# Mutating a minibinder against prophage pi2 protein 40

The target was prophage pi2 protein 40.

Target sequence: MLKKVINVGGKEVAFRSSATVPRLYRAKFKRDIFKDLAKLESSYKGSKEEGEEFAIDDLEIFENVAYIMAYHADNTIPDNIDDWLDQFEMFSIYEVLPEILALWGTNLITDIDSKKNLKKVAGR

Starting binder: NRKKELDKLYNQLDKLKKSVSKKFNEIIKELEKEAYSEAGRAELRFSKRIKVLFLRQLELMKKKVKSQ

Computed backbone of the complex, before any changes:
């Protein structure tokens, strides 16, 4: 299932995951989602700093993913992520984030398998 | 007062962390039932990785609130 409706703090919100999520993320935020995740993981593992920089940026990544998947499902939601987030009570998005990220994870694995199959057909 | 509001926020973050952890564990448990293919195992690894990263961030937020 690449689309799911999730109750977010009493509101029914549609989320959609597809191969275009990384492109939408780049178009909207001018960042690469996989580089952002790698930076998050690297900062977590090797940071000698107090983690201040790590803490500030890390929730933004998850909020950005949730917004992109909501926008992918329904392009009539606010064009500004802060305006979209303001519709929800504090932490409501984070509470359902596991379900949102599971939908995205399923799509990522499907894309990897498709690329592997295409590579086998090409004989590399 | 401010201290009472910060304690309330800390408790809300703690409840959120517990709720999110439970939901991740339920998802992971279901993925473990079907992790017989490489694709299934990869999905399981991704979910576990995301769980660790997200719960760590919630814990850092709790510490930041407590340090106020």

All structures and outcomes here were computed by a model and remain unverified by experiment.

## Round 1: Arg49 to Gln, Val52 to Thr

Binder Arg49 formed a salt bridge with target Glu41, while Val52 had no steady contact. The predicted effect on affinity was detrimental. Gln49 hydrogen-bonded to Glu41 and Thr52 touched target Tyr44, but binder Ser19 lost its hydrogen bond to target Glu95. Losing the charge pair may have contributed.

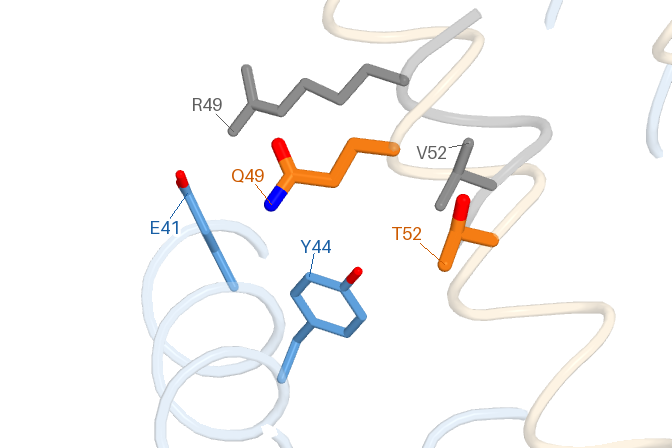
Arg49 to Gln and Val52 to Thr near target Glu41 and Tyr44, with old side chains gray, new ones orange and target residues blue. In every panel, a dashed line is a polar contact in that particular model; the text follows the consensus of the predictions, so the two can differ.

## Round 2: Phe54 to Leu

Binder Phe54 lay against target Leu59, Phe62, Tyr94 and Leu97. Much tighter binding was computed for the leucine variant, which became the parent sequence. Leu54 kept only Phe62 and Leu97, so perhaps the ring had been too bulky for this hydrophobic patch.

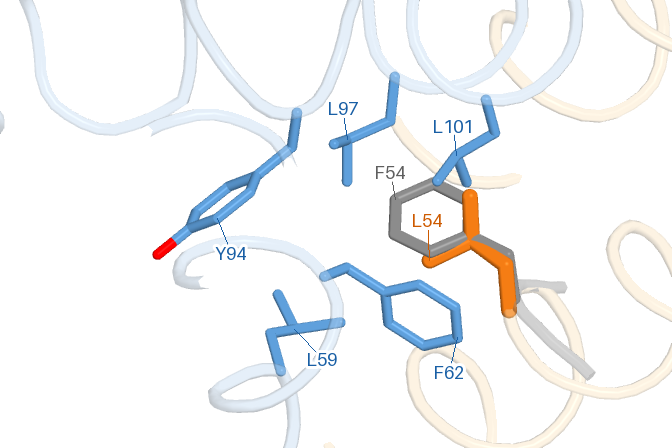
Phe54 to Leu among target Leu59, Phe62, Tyr94 and Leu97.

## Round 3: Val52 to Arg, Leu60 to Arg

Neither binder residue held a steady target contact. Predicted affinity stayed about level, and the parent sequence was kept. Arg52 paired with target Glu41, and Arg60 grazed the surface around Tyr44 and Asp58. Exposed charge pairs often barely repay the cost of shedding water.

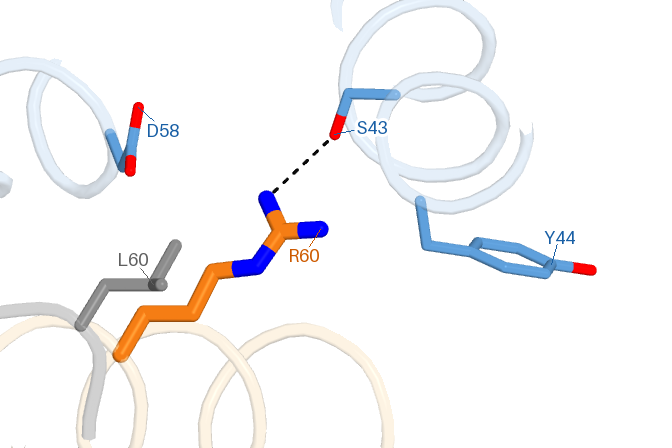
Leu60 to Arg near target Ser43, Tyr44 and Asp58.

## Round 4: Leu16 to Trp, Arg49 to Tyr

Binder Leu16 nestled against target Phe91, Tyr94 and Glu95, and Arg49 paired with Glu41. The modelled interaction was greatly weakened. No reliable binding arrangement emerged; tryptophan may have overfilled the leucine's site, though neither mutation was tested alone.

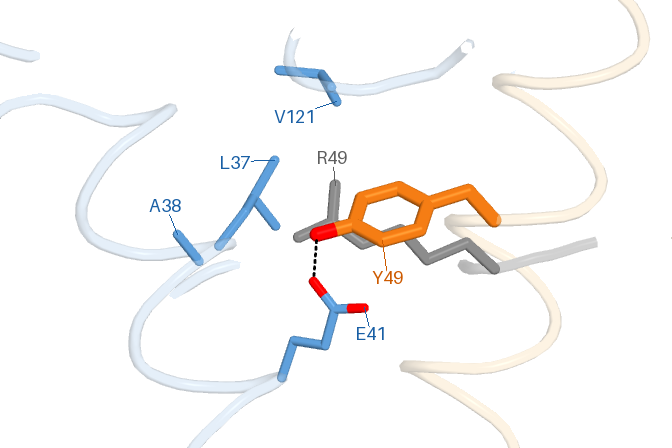
Arg49 to Tyr near target Leu37, Glu41 and Val121.

## Round 5: Leu16 to Tyr, Leu54 to Lys

Binder Leu16 touched target Phe91, Tyr94 and Glu95, while Leu54 met Phe62 and Leu97. After these mutations, the binder showed a large predicted loss in affinity. It could not be placed with confidence. Crowding at 16 or burying a charge at 54 could each explain that.

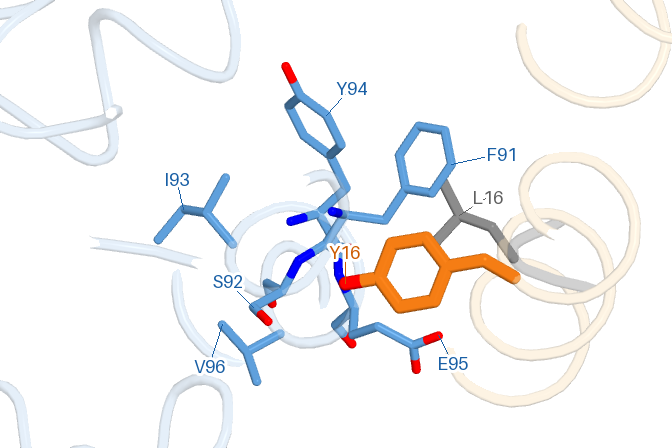
Leu16 to Tyr, overlaid on the parent sequence's pose, near target Phe91, Tyr94 and Glu95.

## Round 6: Glu43 to Arg, Gln57 to His

Binder Glu43 hydrogen-bonded to target Thr106; Gln57 touched target Leu40 and bonded to the Asp58 backbone. Together, the mutations were a predicted setback for binding. Arg43 rested on target Gly105 and Thr106, and His57 on Leu59. Both hydrogen bonds were gone, a plausible cause.

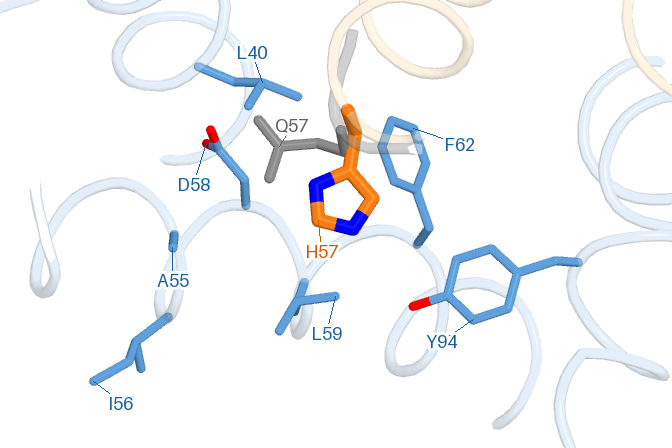
Gln57 to His near target Leu40, Asp58 and Leu59.

## Round 7: Met61 to Arg

Binder Met61 leaned on target Asp58 and Leu59. No real effect on affinity was expected, and the parent sequence stood. Arg61 only brushed Leu59, while binder Gln57 traded its backbone hydrogen bond for contact with that leucine. Position 61 seemed tolerant.

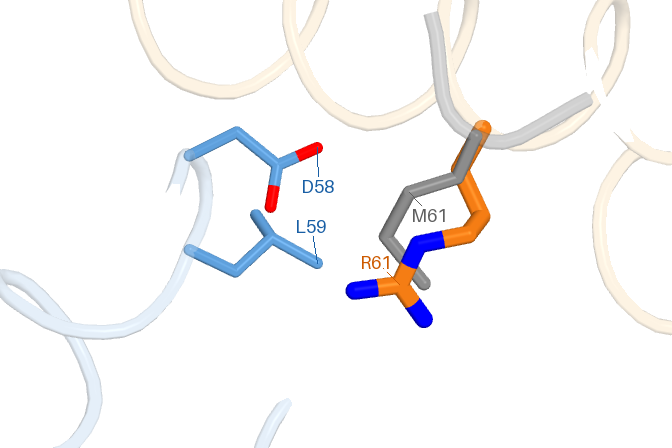
Met61 to Arg beside target Asp58 and Leu59.

## Round 8: Glu43 to His, Leu54 to Ile

Binder Glu43 bonded to target Thr106, and Leu54 sat against Phe62 and Leu97. Much weaker binding was computed for this pair. His43 touched target Gly105, Thr106 and Ile109 without hydrogen bonding, and binder Gln57 lost its backbone bond too. Ile54 kept leucine's partners, although its branching near the backbone may have fitted the helix less well.

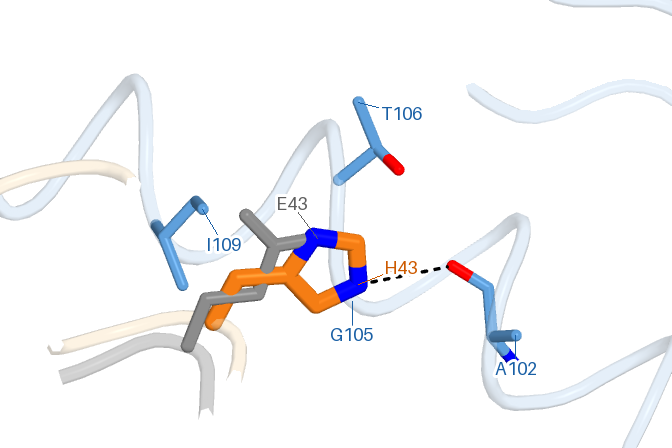
Glu43 to His near target Gly105, Thr106 and Ile109.

## Round 9: Glu43 to Lys

Here only binder Glu43, the partner of target Thr106, changed. Predicted affinity fell relative to the parent sequence. Lys43 reached target Ile109 but left Thr106. This single mutation suggested that the carboxylate, a good acceptor for threonine's hydroxyl, mattered.

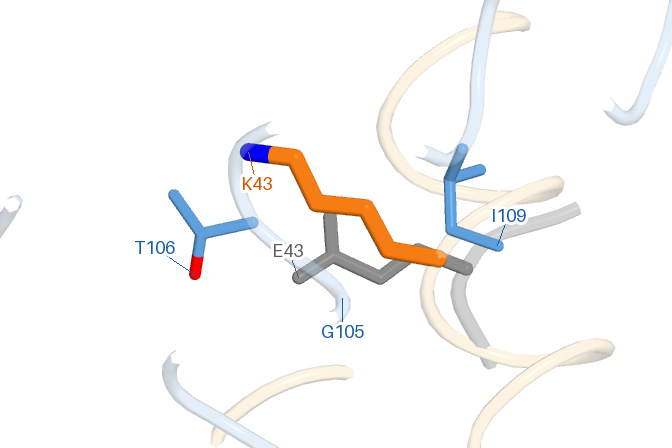
Glu43 to Lys near target Thr106 and Ile109.

## Round 10: Glu43 to Arg, Arg49 to Ile

Binder Glu43 and Arg49 made polar links to target Thr106 and Glu41, respectively. In this variant, the computed interaction was severely weakened. Arg43 lay on Gly105 and Thr106 without a hydrogen bond, and Ile49 scarcely reached Glu41. The two losses probably compounded.

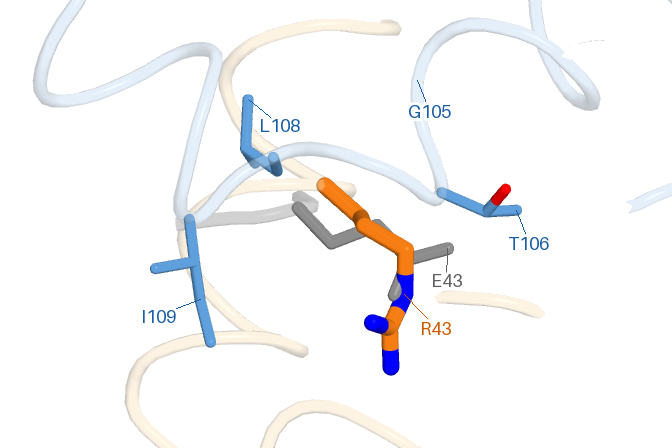
Glu43 to Arg near target Gly105, Thr106 and Ile109.

## Round 11: Ser47 to Met, Met61 to Arg

Binder Ser47 had no lasting contact, and Met61 touched target Asp58 and Leu59. After both mutations, the binder showed a predicted gain in affinity and became the parent sequence. Met47 covered target Leu101 and Ala102, and Arg61 formed a salt bridge with target Asp57. Since Arg61 alone had been neutral, the methionine's added hydrophobic contact was the likelier cause.

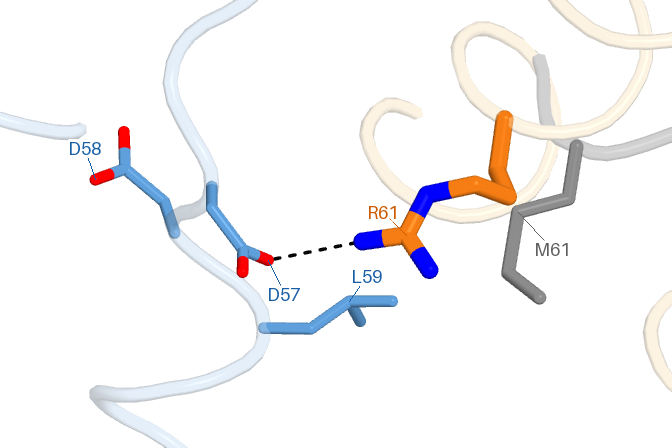
Met61 to Arg near target Asp57, Asp58 and Leu59.

## Round 12: Gln57 to Lys

Binder Gln57 now touched target Leu40, Asp58 and Leu59. Introducing lysine was a modelled setback for binding. Lys57 paired with Asp58 but left Leu40, and binder Arg61 lost its bridge to target Asp57. Binder Leu58 also left target Leu59, so the new charge pair apparently cost more than it returned.

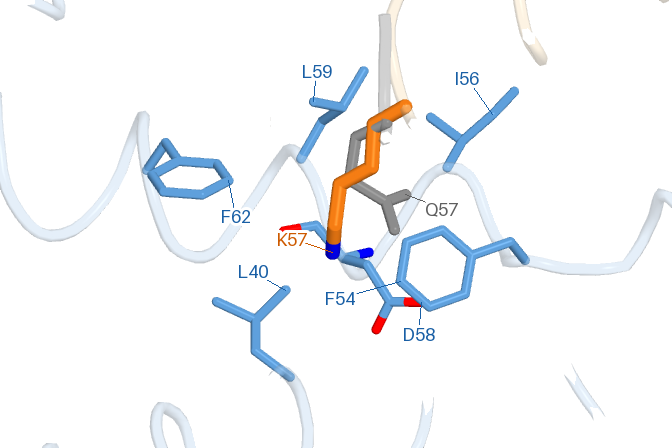
Gln57 to Lys near target Leu40, Asp58 and Leu59.

## Round 13: Ile50 to Met, Arg61 to Ile

Binder Ile50 contacted target Phe62 and Leu101, and Arg61 paired with target Asp57. The predicted effect on affinity was beneficial, making this the parent sequence. Met50 spanned target Leu37 and Leu101, Ile61 settled on Leu59, and binder Ala42 met target Ile109. Better nonpolar packing may have outweighed the lost salt bridge, though the credit could not be divided.

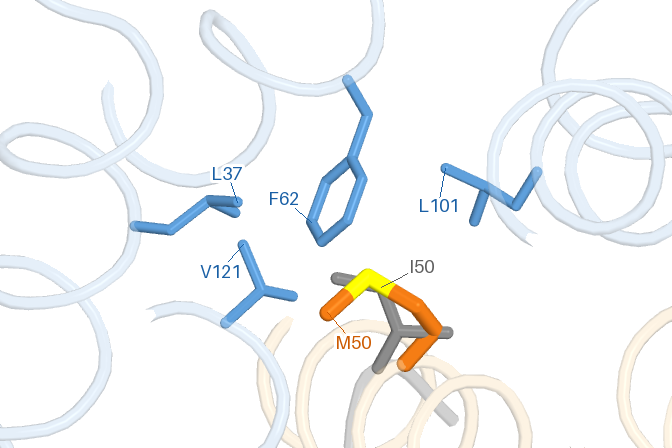
Ile50 to Met among target Leu37, Phe62 and Leu101.

## Round 14: Gln57 to Tyr

In this parent sequence, binder Gln57 touched target Leu40 and hydrogen-bonded to both backbone and side chain of Asp58. Weaker binding was computed for tyrosine. Its ring lay against target Phe62 and Tyr94, and binder Leu58 lost target Leu59. Aromatic contact seemed a poor substitute for the amide's bonds.

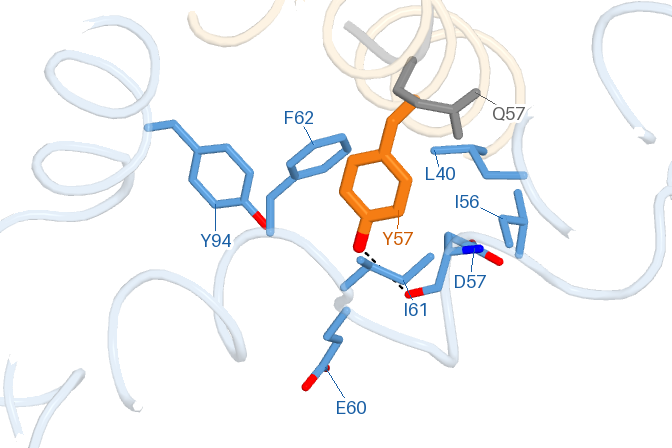
Gln57 to Tyr near target Leu40, Phe62 and Tyr94.

## Round 15: Gln57 to His, Ile61 to Glu

Binder Gln57 engaged target Leu40 and Asp58, and Ile61 rested on Leu59. For this variant, predicted affinity fell. His57 left Leu40 and bonded to the Leu59 backbone instead, while Glu61 found no steady partner, perhaps repelled by the target's nearby aspartates.

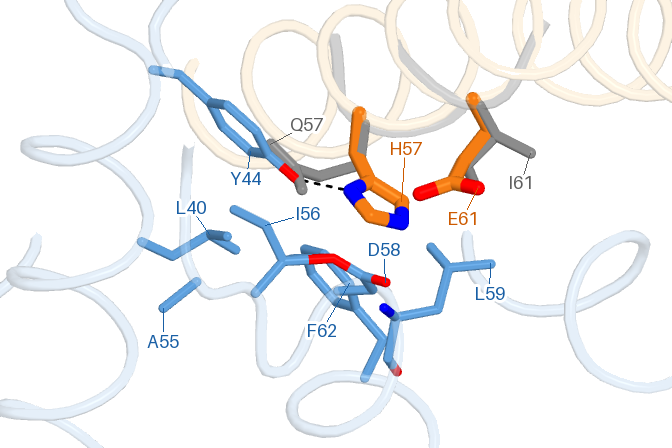
Gln57 to His and Ile61 to Glu near target Leu40, Asp58 and Leu59.

## Round 16: Leu9 to Glu, Arg49 to Tyr

Binder Leu9 touched target Phe91, and Arg49 paired with Glu41. The modelled interaction was roughly preserved, and the parent sequence was retained. Glu9 lost contact, while Tyr49 hydrogen-bonded to Glu41 and reached target Val121 and Ala122, possibly compensating. Tolerance of Tyr49 here pointed to Trp16 as the likelier problem in round 4.

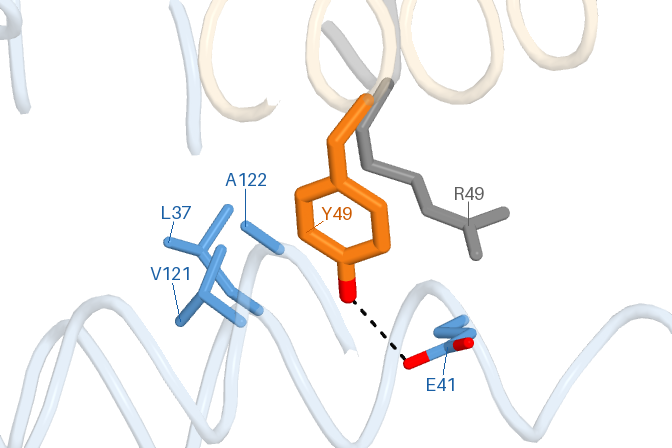
Arg49 to Tyr near target Glu41, Val121 and Ala122.

## Round 17: Gln12 to Thr, Phe46 to Ser

Binder Gln12 touched target Phe91, and Phe46 lay across Trp104, Gly105 and Leu108. After these mutations, predicted affinity dropped sharply. The model found no trustworthy placement. Removing the ring from the flat surface over the glycine was the more plausible cause, but it was not tested separately.

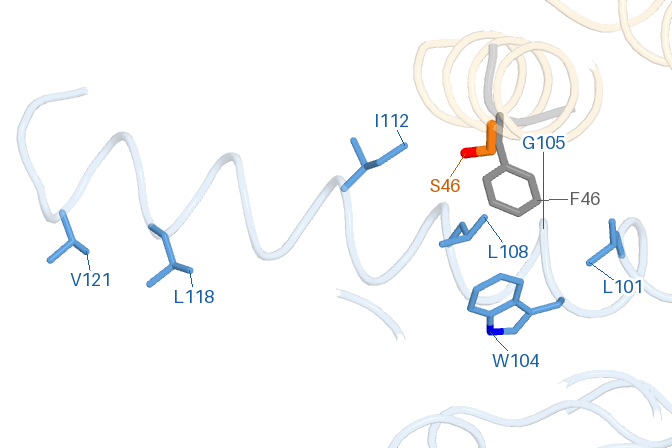
Phe46 to Ser near target Trp104, Gly105 and Leu108.

## What the predictions favor

The best design came from round 13, carrying Ser47 to Met, Ile50 to Met, Phe54 to Leu and Met61 to Ile. Its modelled interface was confident, and its predicted binding far better than at the start.

Final binder: NRKKELDKLYNQLDKLKKSVSKKFNEIIKELEKEAYSEAGRAELRFMKRMKVLLLRQLELIKKKVKSQ

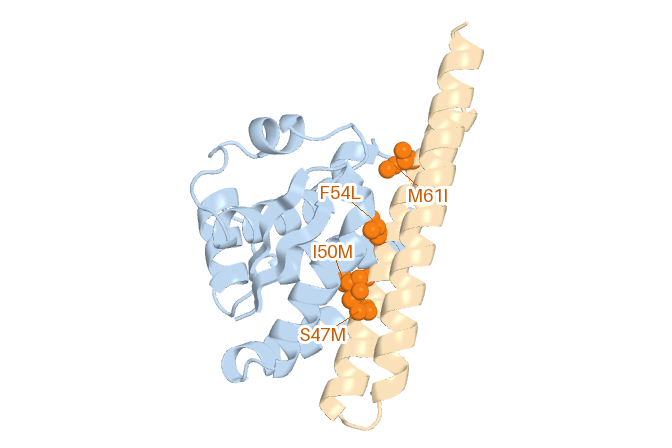
The final complex, with the target pale blue, the binder pale orange and side chains that differ from the start as orange spheres.

The predictions favored a well-fitted hydrophobic face. On the binder's first helix, Leu16 met target Phe91 and Tyr94, while Val20, Phe24 and Ile27 covered Pro98. The second helix did best with Phe46 over target Gly105, methionines at 47 and 50 around Leu101, and Leu54 against Phe62 and Leu97.

Among polar binder residues, the model preferred Glu43 for target Thr106 and Gln57 for Asp58. Position 49 suited a long hydrogen-bond donor to target Glu41, arginine or possibly tyrosine, and 61 accepted isoleucine, methionine or arginine.

The predictions argued against replacing Glu43 or Gln57 and against restoring phenylalanine at 54. On the weaker evidence of paired mutations, they also disfavored aromatics at 16, serine at 46, and lysine or isoleucine at 54.